Designing a helical minibinder against an archaeal VapC9 PIN-like domain

The chemical problem at this site is a mixed surface. On the target, an archaeal VapC9 PIN-like domain-containing protein, nonpolar Pro14, Val15, Leu61, Leu65 and Phe69 share the site with polar Asn18, acidic Asp20 and Glu24, and basic Lys57 and Lys121. A binder has to cover the greasy parts without leaving polar groups stranded. All structures and binding effects here come from evaluating computer models of the interface, and none is measured.

Target: MEKIILDTNFLMIPVQFNVDIYSEIDRLFPGSHRLFTLDKCVREINGLIARGGKEKKQASLALQLYLHFNVQVLETKHAKNADDALVKLAQEGYRIATMDAVLRKRIRAAHGLLLTMRQKKYLILD

Starting binder: DRDERDREDDRDRERARRRMRLIEILQEIILEIIAALQRELAEGPPKDPEYIKQLIEIAKDLREFLEDLMEEFEEFEKEEREQ

In silico complex, binder last:
């Protein structure tokens, strides 16, 4: 059972790069898997919607997609920020889906599991 | 080189399948939004008119995005026929 956490930028991939991350995750993890995101990441998406402008449409669509695929929201009240929560959850066995190079380095240092996008076209296990 | 062309063709077909899957998902979501709108309007005056406005805006944005994806997919099919 793979437990996969999608960060904010990963949730935005389908609308920004026309990559169906959900089908890609099914391809990479054909067995049982569960999808999660953080309350802090949902808050970031809602913030983009509230600010309006260019990213409002993309964030609104990303919201509808994650609701459609039943991505579960994890509460992270004790964490100072999203990145710190993701590193801790990686140490608890969650695979972290992120494109952020700094966060990926932190998760590797903590011996965590990663999922990322290559060349803006497909997902790979990092 | 023929082997390089075959590998590139395989990647192109995989990308087209992923785009078609995304198109199907967006169509399903649009139908869900339409159904939600129908339920809200059938229950008498809307409890939250701003929610109705948001659903309509989301449906329009999804349709616009879907049209872009379908246009890209049709362009890919046209290129396949011309080979």
């Amino acid at each position: 059972m793979e437990k996969i956490i999608l960060d904010t930028n990963f949730l935005m991939i389908p609308v920004q790069f026309n990559v169906d991350i959900y089908s890609e995750i099914d391809r990479l993890f054909p067995g049982s898997h569960r999808l999660f995101t953080l309350d802090k990441c949902v808050r970031e998406i809602n913030g983009l919607i509230a600010r309006g402008g260019k990213e409002k449409k993309q964030a609104s669509l990303a919201l509808q997609l994650y609701l459609h695929f039943n991505v579960q929201v994890l509460e992270t009240k004790h964490a100072k920020n999203a990145d710190d929560a993701l590193v801790k959850l990686a140490q608890e066995g969650y695979r972290i889906a992120t494109m952020d190079a700094v966060l990926r380095k932190r998760i590797r240092a903590a011996h965590g599991l990663l999922l990322t996008m290559r060349q803006k076209k497909y997902l790979i296990l990092d | 080189d023929r082997d390089e062309r075959d590998r590139e063709d395989d990647r192109d077909r995989e990308r087209a399948r992923r785009r078609m899957r995304l198109i199907e998902i967006l169509q399903e979501i649009i139908l869900e939004i339409i159904a939600a709108l129908q339920r809200e309007l059938a229950e008498g005056p809307p409890k939250d008119p701003e929610y109705i406005k948001q659903l309509i805006e989301i449906a329009k944005d999804l349709r616009e995005f879907l049209e872009d994806l379908m246009e890209e997919f049709e362009e890919f099919e046209k290129e396949e026929r011309e080979q």

Substitutions always refer to the binder. Each design is built on and compared with the reference, the best sequence so far.

Design 1 combines p.Arg18Asp and p.Ile29Leu in the first helix. Arg18 forms a salt bridge with target Glu24 and a hydrogen bond to the target's Lys121 backbone, while Ile29 rests against target Gln64, Leu65 and His68. The pair scores below the reference. No reliable binding arrangement emerges, and either substitution could be responsible.

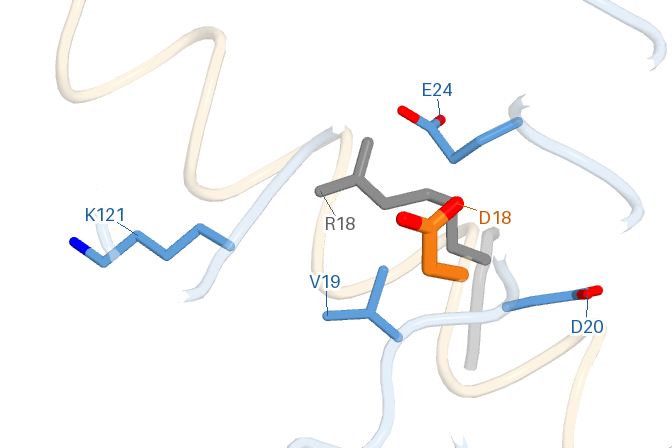
Position 18 in p.Arg18Asp near target Asp20, Glu24 and Lys121, with the old side chain gray, the new one orange and target residues blue. Throughout, dashed lines are the polar contacts of just the one model drawn; the text follows the consensus of the predictions, so the two can differ.

Design 2 makes p.Leu62Arg and p.Glu72Leu in the second helix. Leu62 lies against target Leu61, and Glu72 hydrogen-bonds to target Asn18. The calculation disfavors the result and cannot place the binder with confidence. Putting charge on a nonpolar contact and removing a polar partner are both plausible costs.

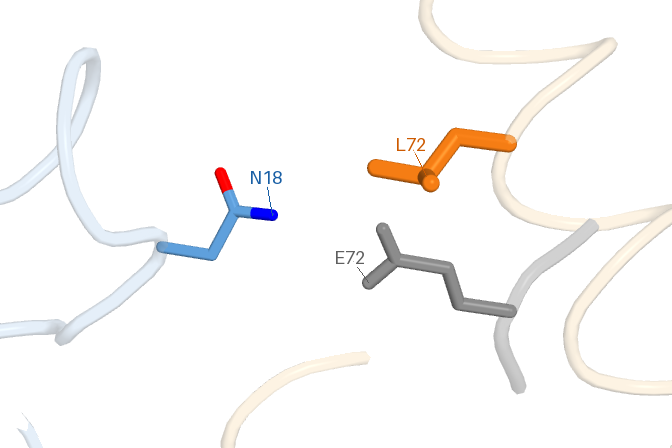
The p.Glu72Leu substitution beside target Asn18, overlaid on the reference pose.

Design 3 tries p.Ile25Arg and p.Glu64Ile. Ile25 contacts target Phe69, and Glu64 pairs with target Lys57. Together they are expected to reduce affinity. The docking is uncertain, but isoleucine cannot keep the salt bridge, and arginine may be too large near the aromatic ring.

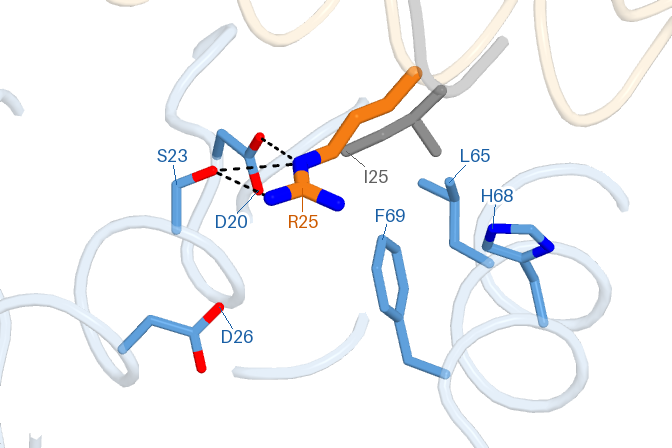
The p.Ile25Arg substitution near target Leu65, His68 and Phe69.

Design 4 carries p.Ile25Met and p.Leu62Tyr, at the contacts with target Phe69 and Leu61, respectively. This combination is predicted to be damaging, with no trustworthy pose. Both replacements reach farther than the originals, so crowding is a possible cause.

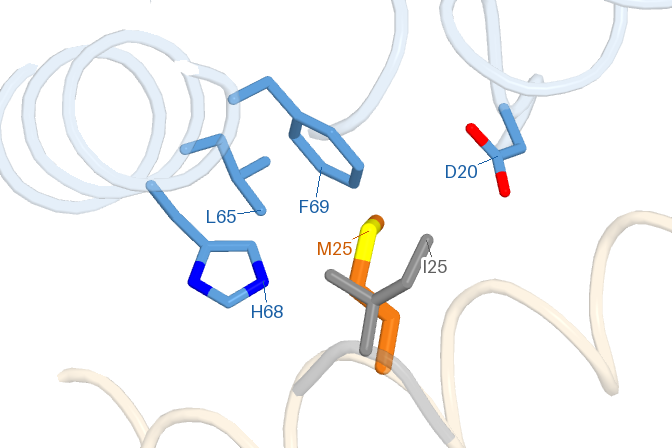
The p.Ile25Met substitution near target Leu65, His68 and Phe69.

Design 5 pairs p.Asp61Gly with p.Leu62Gln. Asp61 leans on target Lys57, and Leu62 on target Leu61. It scores below the reference, and its placement is unresolved. Glycine tends to destabilize helices and glutamine is a polar substitute for leucine, so either could hurt.

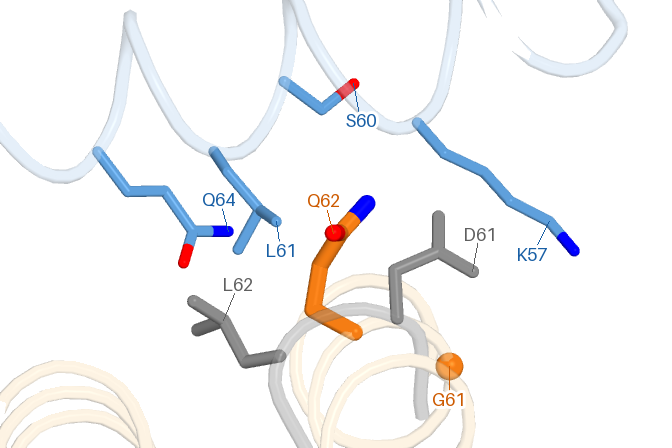
The p.Asp61Gly and p.Leu62Gln substitutions near target Lys57, Leu61 and Gln64.

Design 6 is p.Arg18Glu alone, reversing the charge that pairs with target Glu24. It is predicted to be tolerated, scoring about level with the reference, which stays in place. Glu18 still touches target Glu24 despite their like charges. The original salt bridge therefore seems dispensable, and negative charge alone probably does not explain design 1.

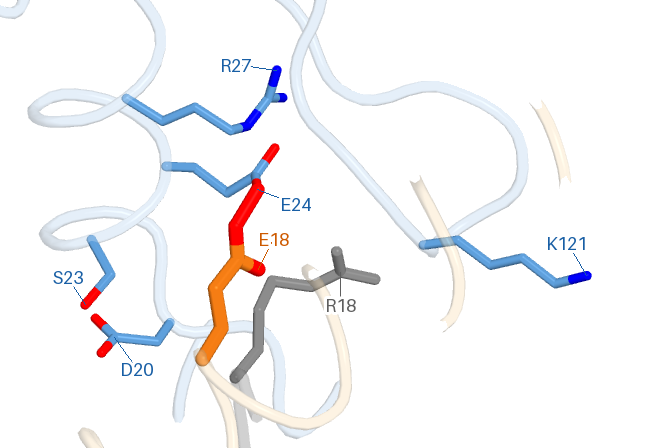
The p.Arg18Glu substitution near target Glu24, Arg27 and Lys121.

Design 7, p.Glu64Arg, reverses the charge that pairs with target Lys57. The calculation disfavors it and yields no dependable complex. Repulsion replacing attraction is the likely reason.

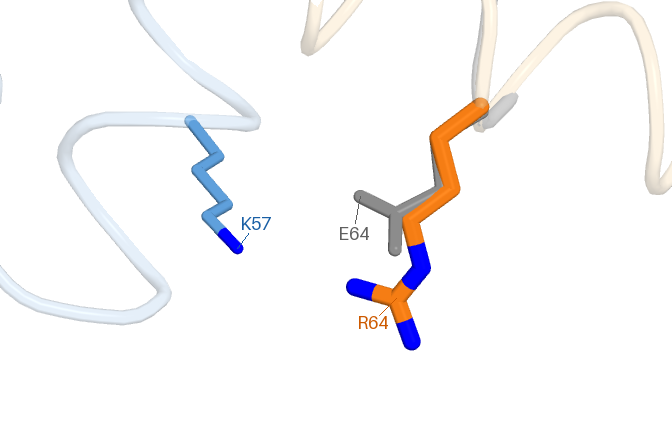
The p.Glu64Arg substitution beside target Lys57.

Design 8 applies p.Ile25Ala and p.Glu64Asp, shortening the side chains that meet target Phe69 and Lys57. It is expected to enhance affinity and becomes the reference. Ala25 and Asp64 preserve both interactions. Binder Leu22 trades target Asn18 for Leu65, while binder Arg18 loses its backbone hydrogen bond and approaches target Ser23 and Arg27. Smaller side chains may let the helices settle differently, though neither substitution is tested alone.

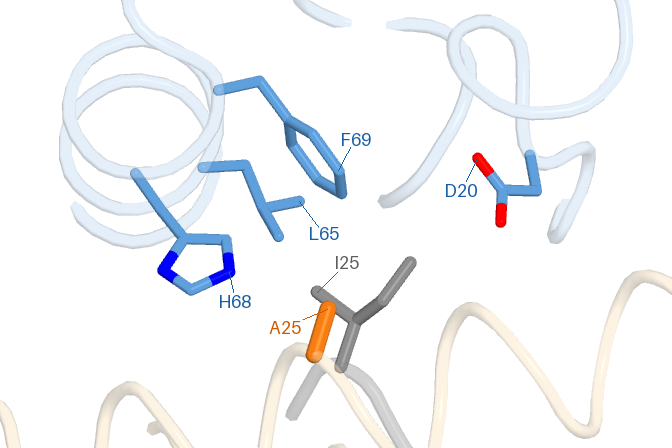
The p.Ile25Ala substitution near target Leu65, His68 and Phe69.

Design 9 introduces p.Glu14Met and p.Phe65Trp. Glu14 has no steady partner, whereas Phe65 touches target Val15 and Leu61. The pair scores above the reference, and both are kept. Trp65 adds target Pro14 and Leu65 to those contacts and hydrogen-bonds to target Asn18, which loses its bond to binder Glu72. Met14 has no lasting contact here. The indole, a broad ring with an NH donor, is the likelier contributor, although it is not isolated.

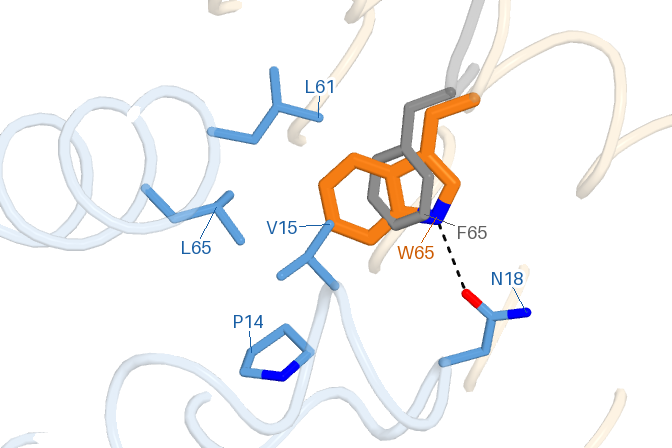
The p.Phe65Trp substitution among target Pro14, Val15, Asn18, Leu61 and Leu65.

Design 10 tests p.Glu28Tyr and p.Ile33Leu. Glu28 touches and hydrogen-bonds to target His68, and Ile33 only grazes target Gln64. The calculation disfavors this pair. Tyr28 stays against the histidine without the hydrogen bond, and Leu33 remains peripheral. The missing bond may be the cost, even though binder Leu22 gains a backbone hydrogen bond to target Asp20.

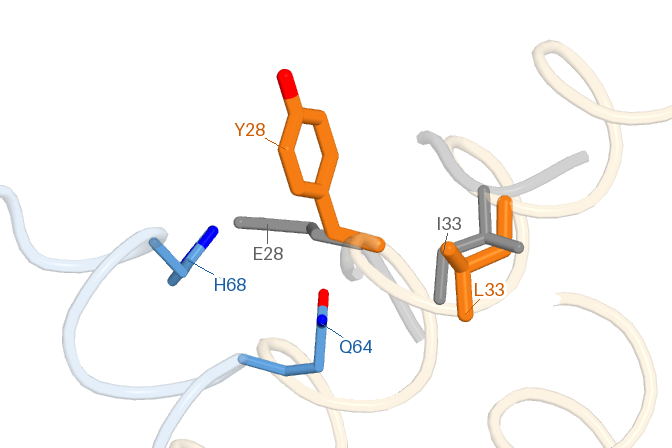
The p.Glu28Tyr and p.Ile33Leu substitutions near target Gln64 and His68.

Design 11 joins p.Asp12Ser and p.Arg19Val. Asp12 forms a salt bridge with target Lys121, and Arg19 hydrogen-bonds to the backbone of target Asn18. It scores far below the reference, with no convincing placement. Losing both polar links could explain this, as could valine's poor helix propensity.

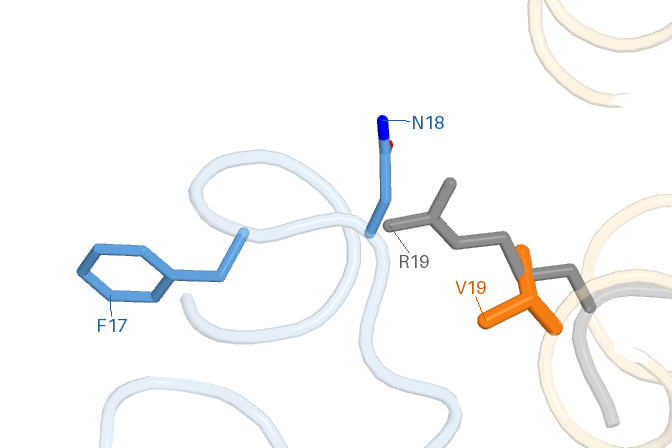
The p.Arg19Val substitution near target Phe17 and Asn18, overlaid on the reference pose.

Design 12 makes p.Ala25Gly and p.Glu72Lys. Ala25 sits against target Phe69, while Glu72 now just brushes target Asn18. The pair is expected to reduce affinity. Gly25 makes only glancing contact with target His68 and Phe69, and Lys72 stays marginal. Removing the methyl group may cost both packing and helix stability, though the charge reversal could also matter.

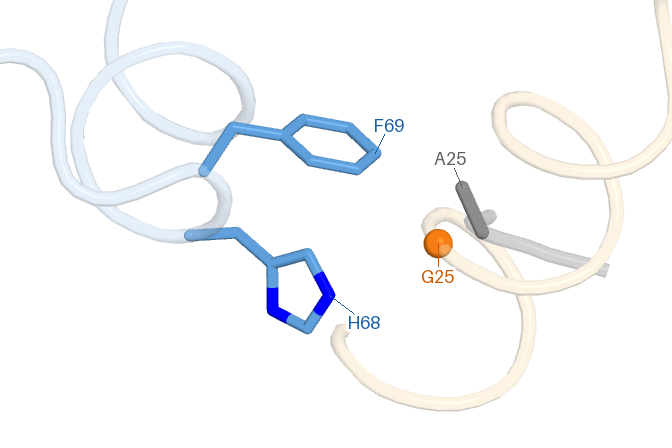
The p.Ala25Gly substitution near target His68 and Phe69.

Design 13 combines p.Ile33Gln and p.Trp65Phe. Ile33 hardly reaches target Gln64, whereas Trp65 covers the nonpolar patch and bonds to target Asn18. The result is predicted to be severely damaging. The binder shifts: Gln33 hydrogen-bonds to target Gln64, Phe65 touches only target Lys57, and Ala25 leaves target Phe69. The new bonds apparently cannot repay the lost packing, but either substitution might drive the movement.

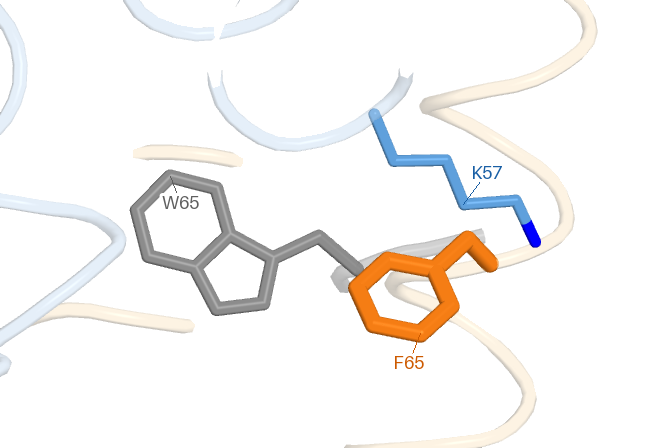
The p.Trp65Phe substitution near target Lys57, with the old binder overlaid on the new pose.

Design 14 is p.Leu22Asn, at a residue touching target Asn18, Asp20 and Leu65. This single substitution scores far below the reference and leaves the pose undetermined. Asparagine is similar in size but polar and less suited to helices, suggesting that leucine's nonpolar surface matters here.

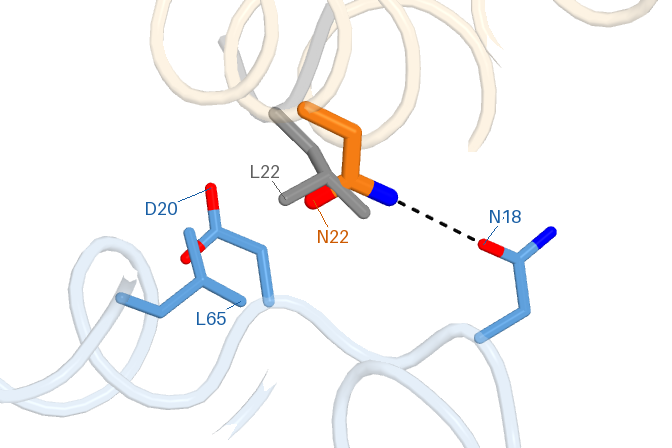
The p.Leu22Asn substitution near target Asn18, Asp20 and Leu65.

Design 15 uses p.Arg18Gln and p.Glu72Asp. Arg18 pairs with target Glu24 but also lies near the positive target Arg27, and Glu72 skims target Asn18. The calculation favors this design, making it the reference. Gln18 hydrogen-bonds to target Glu24, Asp72 remains peripheral, and binder Met14 reaches target Tyr122. A neutral amide plausibly suits a spot flanked by both charges, although Asp72 may contribute.

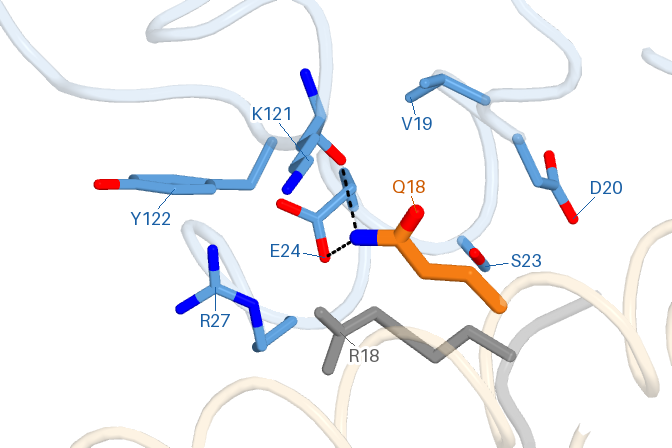
The p.Arg18Gln substitution near target Asp20, Glu24, Arg27 and Tyr122.

Design 16, p.Arg15Leu, replaces an arginine lying against the likewise positive target Lys121. It is predicted to be advantageous and is retained. Leu15 keeps the contact without the repulsion, probably using the lysine's hydrocarbon stem. Binder Gln18 also gains contacts with target Val19 and Asp20, including a hydrogen bond to the latter's backbone.

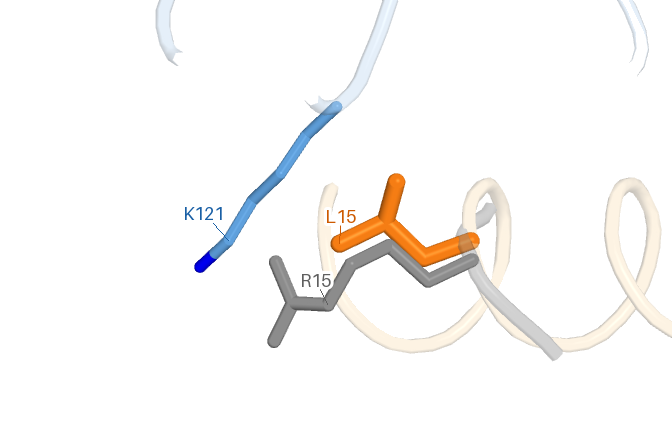
The p.Arg15Leu substitution beside target Lys121.

Design 16 is the best overall, scoring far above the start with a confidently modelled interface. It carries p.Glu14Met, p.Arg15Leu, p.Arg18Gln, p.Ile25Ala, p.Glu64Asp, p.Phe65Trp and p.Glu72Asp.

Final binder: DRDERDREDDRDRMLARQRMRLIEALQEIILEIIAALQRELAEGPPKDPEYIKQLIEIAKDLRDWLEDLMEDFEEFEKEEREQ

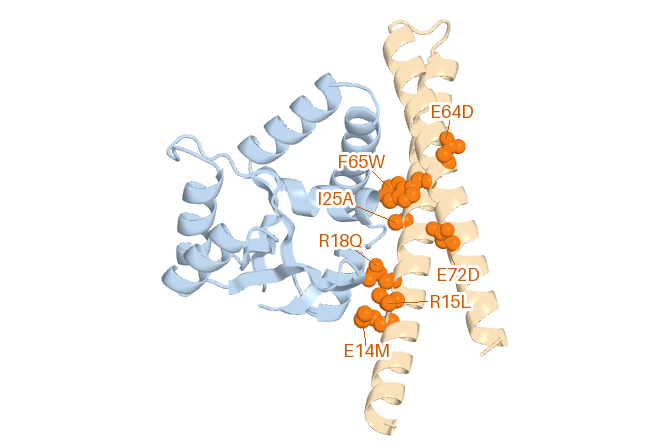
The final complex, with the target pale blue, the binder pale orange and side chains that differ from the start as orange spheres.

For this target, the predictions favor a nonpolar core with carefully matched polar edges. On the binder, that means tryptophan at 65 spanning the hydrophobic patch and bonding to target Asn18, leucine at 22 and 62, isoleucine at 29, and alanine at 25 against target Phe69. At the edges, they favor leucine at 15 against target Lys121, glutamine at 18 beside target Glu24, and glutamate at 28 and 32 for target His68. An acid is preferred at 64, though its salt bridge is not among the final model's contacts.

The predictions argue against arginine facing the target's lysines and asparagine at 22. More tentatively, since the evidence comes from paired substitutions, they disfavor glycine or long side chains at 25, polar or bulky residues at 62, and removing Asp12 and Arg19 together.